Client: The target is acyl carrier protein from Pseudorhodoplanes sp.

Target sequence: MALLRIALALLVTCTVARSATSLSVAGCQGAVTGLIADHFDVENPKVVPRANLEKDLGADDLDQVELVLAMEELFKIEIPDDEADRLKTVGDMVAFANRNAKTGCR

Starting nanobody sequence: EVQLVESGGGLVQAGGSLRLSCAASGSTSFASKLRWYRQAPGKQRELVASIFGGYITYYVDSVKGRFTISRDNAENTLYLQMNSLKPEDTAVYYCWDKKGAGPADDYWGQGTQVTVSS

Here is the predicted structure of the unmutated complex.
């Protein structure tokens, strides 16, 4: 009885952890959050999808240019100015990368 | 705590070259992004060049092709190589480092004067 409960708990924990890790890394979120965290010299857990680049991470106009250039280099894409102007949150950048990245997250 | 010290400025003839250095003290490393700014007399401080995301660089149009920003992580030093200098490059040059997201996390040097005579 006790041995069977322990084995089931271990199997569920391992399966959930692998599935969650694979899902979260399969998209571009890890690459984009890492790029942003490194750019602002902040801890990764503070780089959440709802975070506003200007208001929450302190981005100025130059930071936004720099982040766009870094995304273009990392993902081998071009980001038109009108698209770049709409990237206000971490989640906006992740969504754009998920739609458009040619490399760097796949 | 962190102090940035610029050096390498001076008086130079138009067409000449200077190499500016910026050293950090009190910290073991620069942040991921570093910039050079300059301020000419009677003007606002303006960006010159930026280095970020590893070694990706950005330059304002007026210096592109003439100036090169670089960093040496082992020496914790930022450089600006300035070639083909013009009188309009005359300014105080500042290095800039930011650690963290807040405005109190901006670190500026005291500046180094660059004077380009015609």
């Amino acid at each position: 009885m006790a041995l069977l409960r322990i084995a089931l708990a271990l199997l569920v924990t391992c399966t959930v952890a692998r599935s969650a890790t694979s899902l979260s890394v399969a998209g571009c979120q890890g690459a984009v959050t890492g790029l942003i965290a490194d750019h602002f010299d902040v801890e990764n857990p503070k780089v959440v999808p709802r975070a506003n680049l200007e208001k929450d991470l302190g981005a100025d106009d130059l930071d936004q240019v720099e982040l766009v250039l870094a995304m273009e280099e990392l993902f081998k894409i071009e980001i038109p100015d009108d698209e770049a102007d709409r990237l206000k949150t971490v989640g906006d950048m992740v969504a754009f990368a998920n739609r458009n990245a040619k490399t760097g997250c796949r | 705590e962190v102090q940035l010290v610029e050096s390498g400025g001076g008086l130079v003839q138009a067409g000449g070259s200077l190499r500016l250095s910026c050293a950090a003290s009190g910290s073991t490393s620069f942040a991921s992004k570093l910039r050079w700014y300059r301020q000419a007399p009677g003007k606002q401080r303006e960006l010159v060049a930026s280095i970020f995301g590893g070694y990706i660089t950005y330059y304002v149009d007026s210096v592109k092709g003439r100036f090169t920003i670089s960093r040496d992580n082992a020496e914790n030093t930022l450089y600006l190589q300035m070639n083909s200098l013009k009188p309009e490059d005359t300014a105080v040059y500042y290095c800039w480092d930011k650690k963290g997201a807040g405005p109190a996390d901006d670190y500026w040097g005291q500046g180094t004067q660059v004077t380009v005579s015609s």

Every structure and binding effect here is computed rather than measured.

Suppose Lys33→Arg were introduced into the binder. What would happen to its binding?

Consultant: It would likely improve. In CDR1, Lys33 rests against target His39 and forms a salt bridge with Asp63. Arginine keeps both, adds a hydrogen bond to the His39 backbone and reaches Phe40. Its broad, flat guanidinium group probably serves more partners than lysine's amine can. This variant becomes the running best.

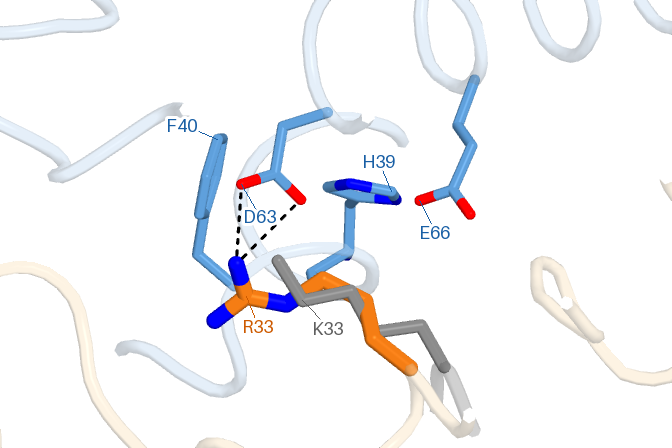
Lys33→Arg near target His39, Phe40 and Asp63, with the old side chain gray, the new one orange and target residues blue. In every panel, a dashed line is a polar contact in that particular model; a bond that most other predictions lack is treated as absent in the text.

Client: Is the Phe52→His variant a stronger binder than the running best?

Consultant: No, it is predicted to be far weaker. Phe52, in CDR2, lies against target Glu66 and Leu69, and with histidine no reliable binding arrangement emerges. A smaller, more polar ring seems a poor substitute.

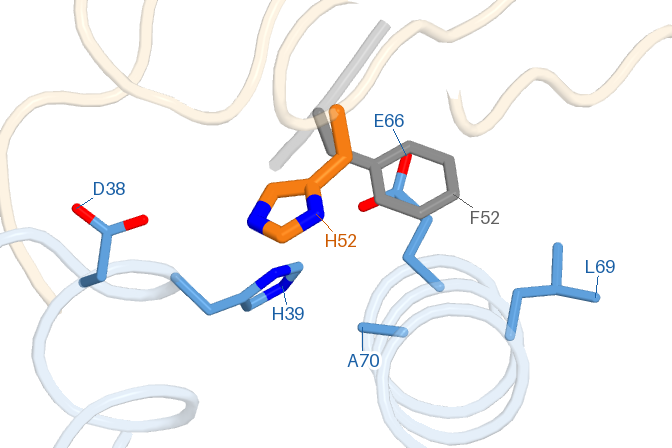
Phe52→His near target His39, Glu66 and Leu69.

Client: Does Ser50→Ile/Phe52→Lys/Tyr58→Met leave binding unchanged?

Consultant: No, predicted binding goes down sharply. These CDR2 mutations remove the hydroxyl that bonds to target Glu66, the ring against Glu66 and Leu69, and the ring against Leu62 and Val65. The variant cannot be placed with confidence, and no single mutation can be blamed.

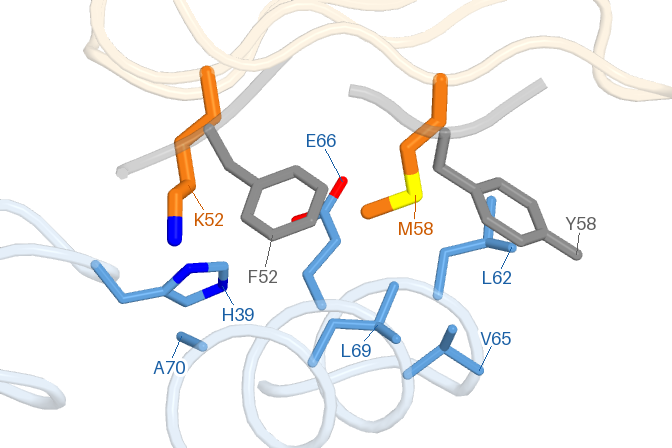
Phe52→Lys/Tyr58→Met near target Leu62, Val65, Glu66 and Leu69.

Client: Say whether Ala31→His/Ile56→Tyr/Gly100→His raises binding.

Consultant: It doesn't; it lowers predicted binding. His31 settles against target Asp41, but Tyr56 keeps only Glu73 of isoleucine's target partners, losing Ala70. In CDR3, His100 gives up glycine's backbone hydrogen bond with target Phe40. The losses presumably outweigh the gain.

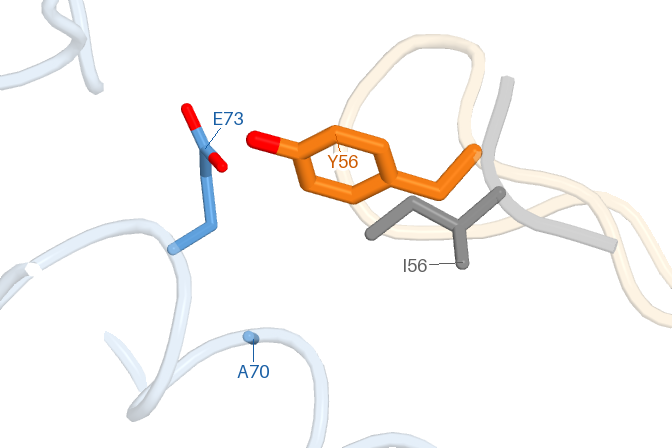
Ile56→Tyr beside target Ala70 and Glu73.

Client: Does Arg33→Glu/Tyr55→Phe undermine what the running best already does well?

Consultant: Yes, severely, according to the prediction, which finds no dependable pose. Glu33 would put a negative charge where arginine pairs with target Asp63, and Phe55 lacks the hydroxyl that bonds to target Glu73. Repulsion is a plausible cause, though the two effects are not separated.

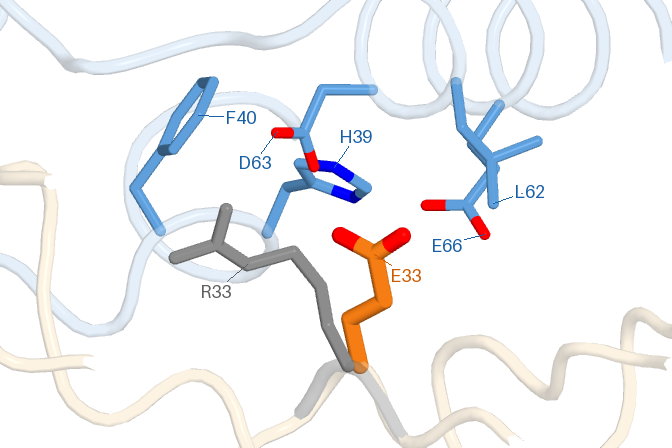
Arg33→Glu, laid onto the earlier design's pose, near target His39, Asp63 and Glu66.

Client: If I drop Lys99→His/Ala101→Ile from the panel, would I miss a better binder?

Consultant: Yes, keep it; it is predicted to bind better. Binder position 99 has no lasting contact before or after. Ala101 meets only target Leu57, whereas isoleucine also reaches Phe40, so fuller coverage of that hydrophobic patch is the likelier explanation. Both mutations join the running best.

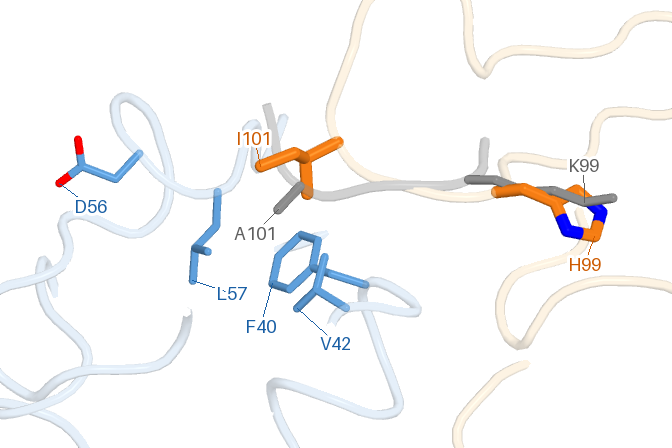
Lys99→His/Ala101→Ile with target Phe40, Val42 and Leu57.

Client: What would happen to binding with Arg33→His/Ile101→Trp?

Consultant: It would probably weaken. Trp101 covers more of the target, adding Val42, Lys46 and Val47. His33 holds on to target His39 and bonds to Glu66, but loses Phe40 and the Asp63 salt bridge, while binder Arg35 loses its bridge to Asp60. Extra packing apparently does not repay the lost charge pairs.

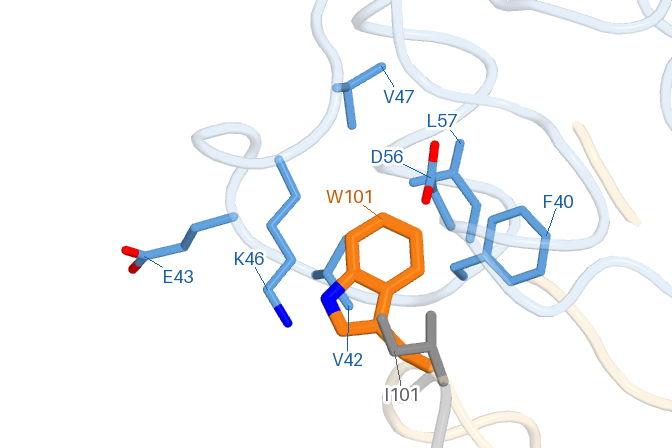
Ile101→Trp among target Phe40, Val42, Lys46, Val47 and Leu57.

Client: Is Ala31→Ser/Tyr55→Arg/Asp106→Glu a stronger binder than the running best?

Consultant: Yes, it is predicted to be stronger. Tyr55 has no stable contact at this stage, while arginine forms a salt bridge with target Glu73. Binder Phe52 also gains target Leu35 and His39 in place of Leu69, although binder Arg35 loses its bridge to Glu66. Ser31 and Glu106 make no lasting contact, so the new charge pair is a plausible but unproven cause. All three are carried forward.

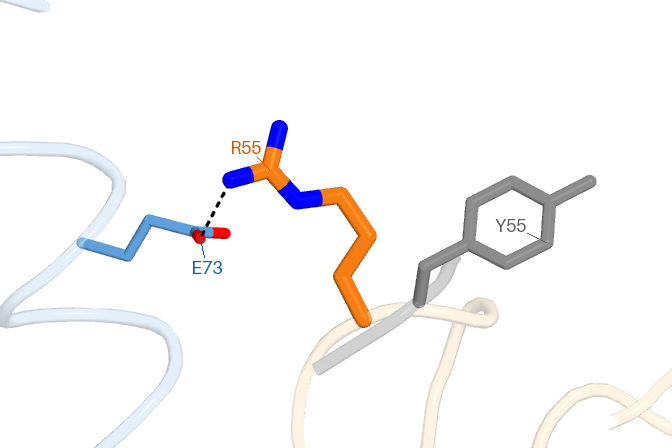
Tyr55→Arg beside target Glu73.

Client: Does Gly100→His/Ile101→Phe leave binding unchanged?

Consultant: No, computed binding falls steeply. Gly100 now only grazes the target, whereas histidine bonds to the backbones of Phe40 and Asp41. Phe101 keeps isoleucine's partners, and both new residues reach target Val42. Binder Ser32 loses a hydrogen bond to Asp38, but the contacts hardly explain so large a drop.

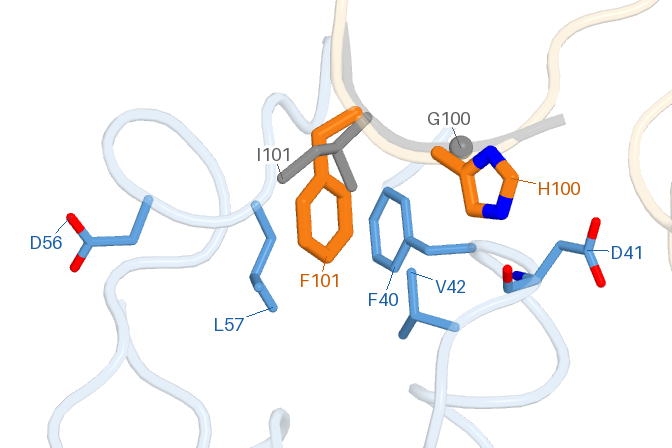
Gly100→His/Ile101→Phe near target Phe40, Asp41, Val42 and Leu57.

Client: Say whether Arg33→Gln/Gly100→Asn raises binding.

Consultant: It doesn't; predicted binding is much lower. Asn100 makes a backbone hydrogen bond with target Phe40. Gln33 bonds to target His39 and Asp63, but leaves Phe40 and, being neutral, forms no salt bridge. Losing the charge may be costly, as may losing glycine's backbone freedom.

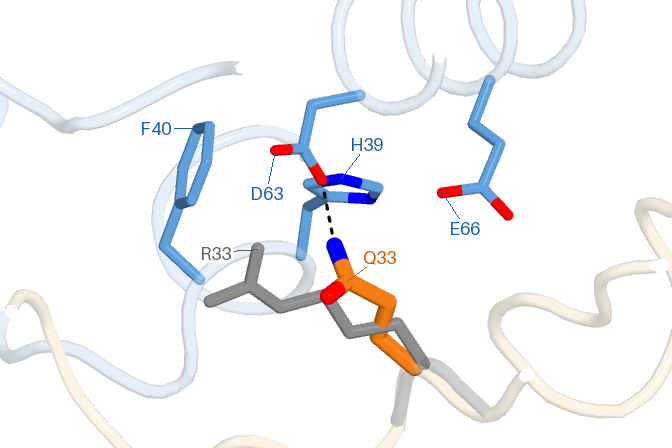
Arg33→Gln near target His39, Phe40 and Asp63.

Client: Does Ser50→Lys/Phe52→Val undermine the running best?

Consultant: Yes, modelled binding suffers badly. Lys50 loses serine's hold on target Leu62 and Glu66, and Val52 retains only Glu66 from the ring's broad footprint. The binder shifts, and its Arg33 lets go of His39. A positive charge evidently needs the right placement, even on an acidic surface.

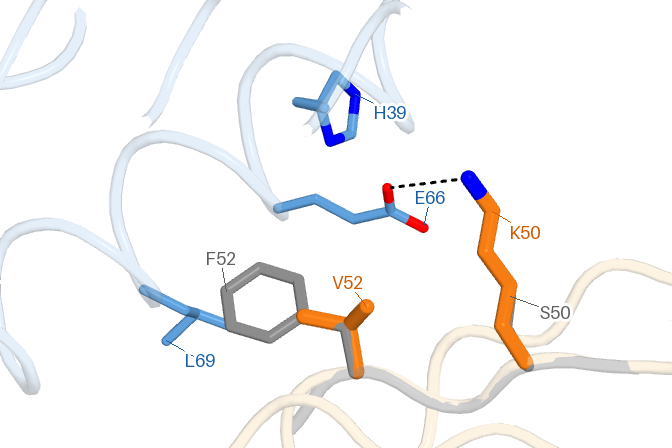
Ser50→Lys/Phe52→Val near target His39, Glu66 and Leu69, with the old binder laid onto the new pose.

Client: Would dropping Arg35→Leu/Ile51→Met mean missing a better binder?

Consultant: No, drop it; predicted binding declines greatly. Binder Arg35 bridges target Asp60 and Asp63 and leans on Leu62. Leucine cannot pair with those acids and merely brushes target Leu69 in a different pose. Binder position 51 has little contact either way, which points toward the lost arginine.

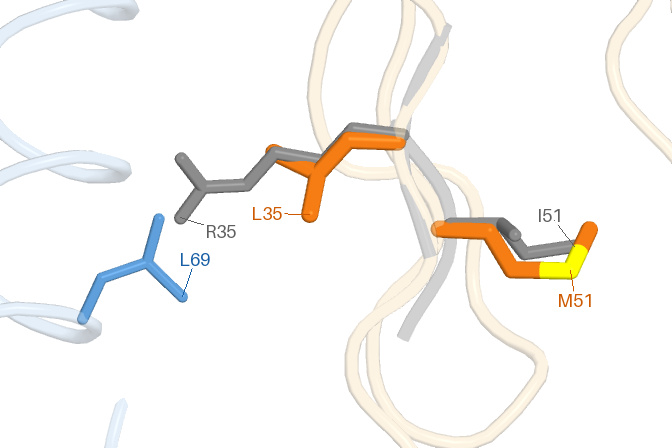
Arg35→Leu/Ile51→Met with target Leu69, the old binder laid onto the new pose.

Client: Suppose Phe52→Tyr were introduced. What would binding do?

Consultant: It would probably weaken. Tyrosine stays against target His39, Glu66 and Ala70 and bonds to the Leu35 backbone, but no longer packs against Leu35 or Asp38. Accommodating the hydroxyl may cost more than its hydrogen bond returns.

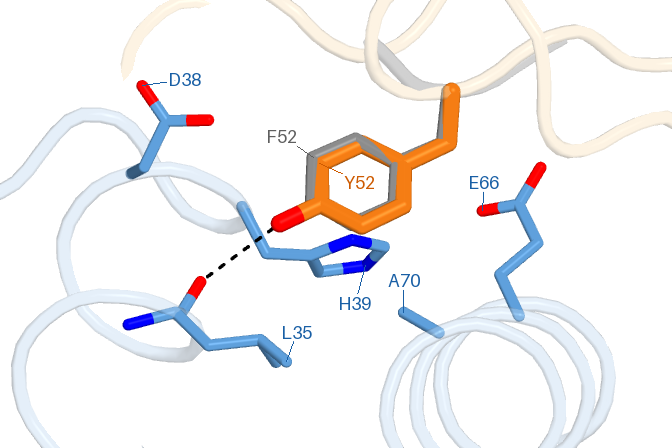
Phe52→Tyr among target Leu35, Asp38, His39, Glu66 and Ala70.

Client: Is His99→Arg a stronger binder than the running best?

Consultant: No, it is expected to be far weaker. His99 only skims target Asp41, while arginine rests against it, and binder Ser32 gains a bond to the Asp38 backbone. These contacts do not account for the decline.

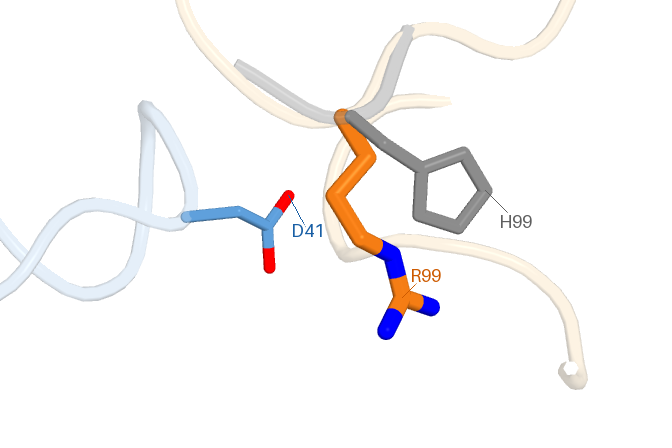
His99→Arg beside target Asp41.

Client: Does Arg33→Ser/Ser50→Met/Phe52→Lys leave binding unchanged?

Consultant: No, predicted binding goes far down. Ser33 bonds to target Glu66 but abandons His39, Phe40 and Asp63. Met50 touches Glu66 without serine's hydrogen bond, and Lys52 bonds to His39 but covers less of the target than the ring. Any of these could contribute.

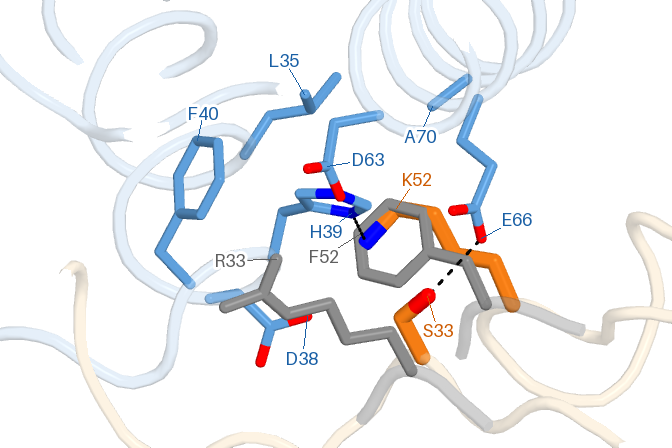
Arg33→Ser/Phe52→Lys near target His39, Phe40, Asp63, Glu66 and Ala70.

Client: Say whether Arg35→Trp raises binding.

Consultant: It doesn't; it lowers predicted binding drastically, leaving no trustworthy pose. A bulky, neutral ring cannot replace the salt bridges to target Asp60 and Asp63. Together with the leucine variant, this suggests that binder position 35 needs its charge.

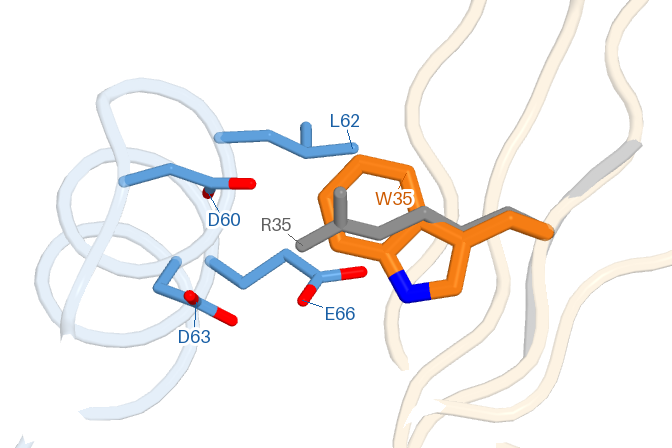
Arg35→Trp, laid onto the earlier design's pose, near target Asp60, Leu62 and Asp63.

Client: Does Ser50→Asn/Phe52→Ile undermine what the running best does well?

Consultant: Yes, heavily, in the prediction. Asn50 still bonds to target Glu66, but Ile52 loses Leu35, Asp38, His39 and Ala70, and binder Arg55 loses its Glu73 bridge. As with valine, a branched hydrophobic side chain seems unable to stand in for the flat ring.

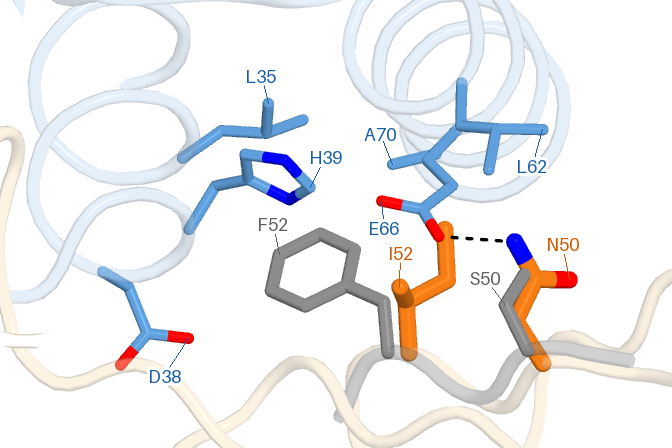
Ser50→Asn/Phe52→Ile near target Leu35, His39, Leu62, Glu66 and Ala70.

Client: If I leave out Ile51→Asn/His99→Arg, would I miss a better binder?

Consultant: No, computed binding declines sharply. Asn51, like isoleucine, scarcely meets target Glu66, and Arg99 again lies against Asp41. Binder Phe52 and Ile56 lose target Leu35 and Glu66, respectively. Given its effect alone, His99→Arg could be enough to cause this.

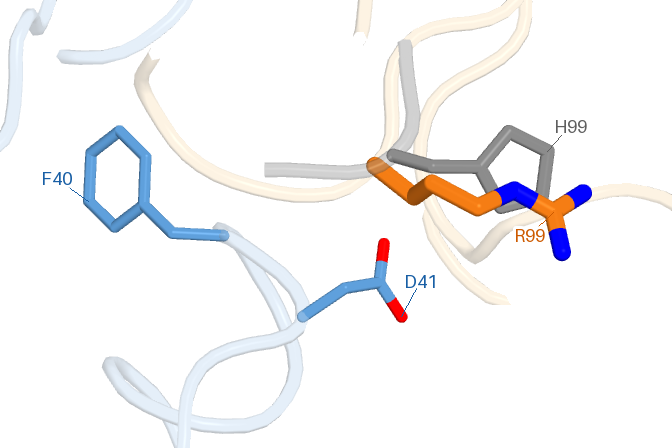
His99→Arg near target Phe40 and Asp41.

Client: Suppose Tyr58→Val were introduced. What would happen to binding?

Consultant: Probably little change at all. Tyrosine sits against target Leu62 and Val65, while valine only brushes Leu62 and Leu69. Other contacts come and go, including a regained bridge from binder Arg35 to Glu66, so the ring seems dispensable or its loss is offset. The running best keeps Tyr58.

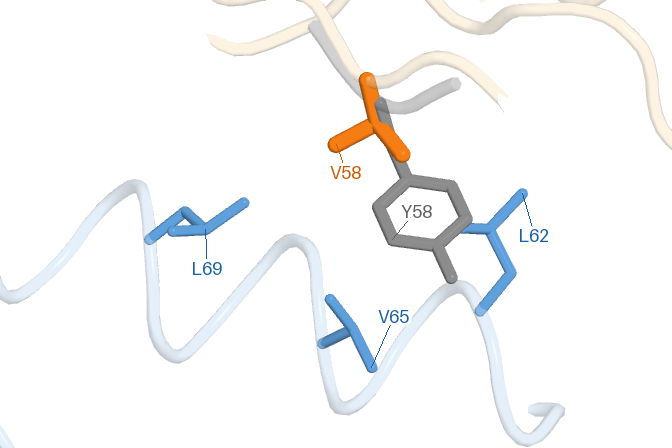
Tyr58→Val near target Leu62, Val65 and Leu69.

Client: Which design is best overall?

Consultant: The one carrying Ala31→Ser/Lys33→Arg/Tyr55→Arg/Lys99→His/Ala101→Ile/Asp106→Glu. It is predicted to bind far better than the starting nanobody, and its interface is modelled with confidence.

Its sequence: EVQLVESGGGLVQAGGSLRLSCAASGSTSFSSRLRWYRQAPGKQRELVASIFGGRITYYVDSVKGRFTISRDNAENTLYLQMNSLKPEDTAVYYCWDKHGIGPADEYWGQGTQVTVSS

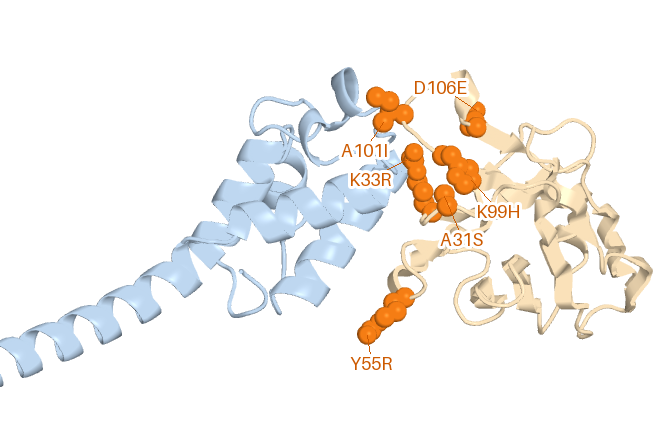
The whole final complex, with the target pale blue, the binder pale orange and side chains that differ from the start as orange spheres.

Client: So what does this target want from a binder?

Consultant: The predictions favor well-placed arginines facing its acids: binder Arg33 at Asp63, where it also engages His39 and Phe40, Arg35 at Asp60 and Asp63, and probably Arg55 at Glu73. They favor phenylalanine at binder position 52, spanning target Leu35, Asp38, His39, Glu66 and Ala70, with the small Ser50 bonding to Glu66. Medium-sized hydrophobic side chains appear to suit binder position 56, against target Leu69 and Ala70, and position 101, against Phe40 and Leu57. The evidence for positions 50, 55, 56 and 101 comes only from combined mutations, and position 58 tolerates valine.

The predictions argue against removing the positive charge at binder position 33 or 35, replacing Phe52 even with tyrosine, or putting arginine at 99. Every variant that enlarges Ser50 or Gly100, or makes position 101 aromatic, also fares worse, though always alongside other mutations. Added contacts alone are no guarantee of better predicted binding.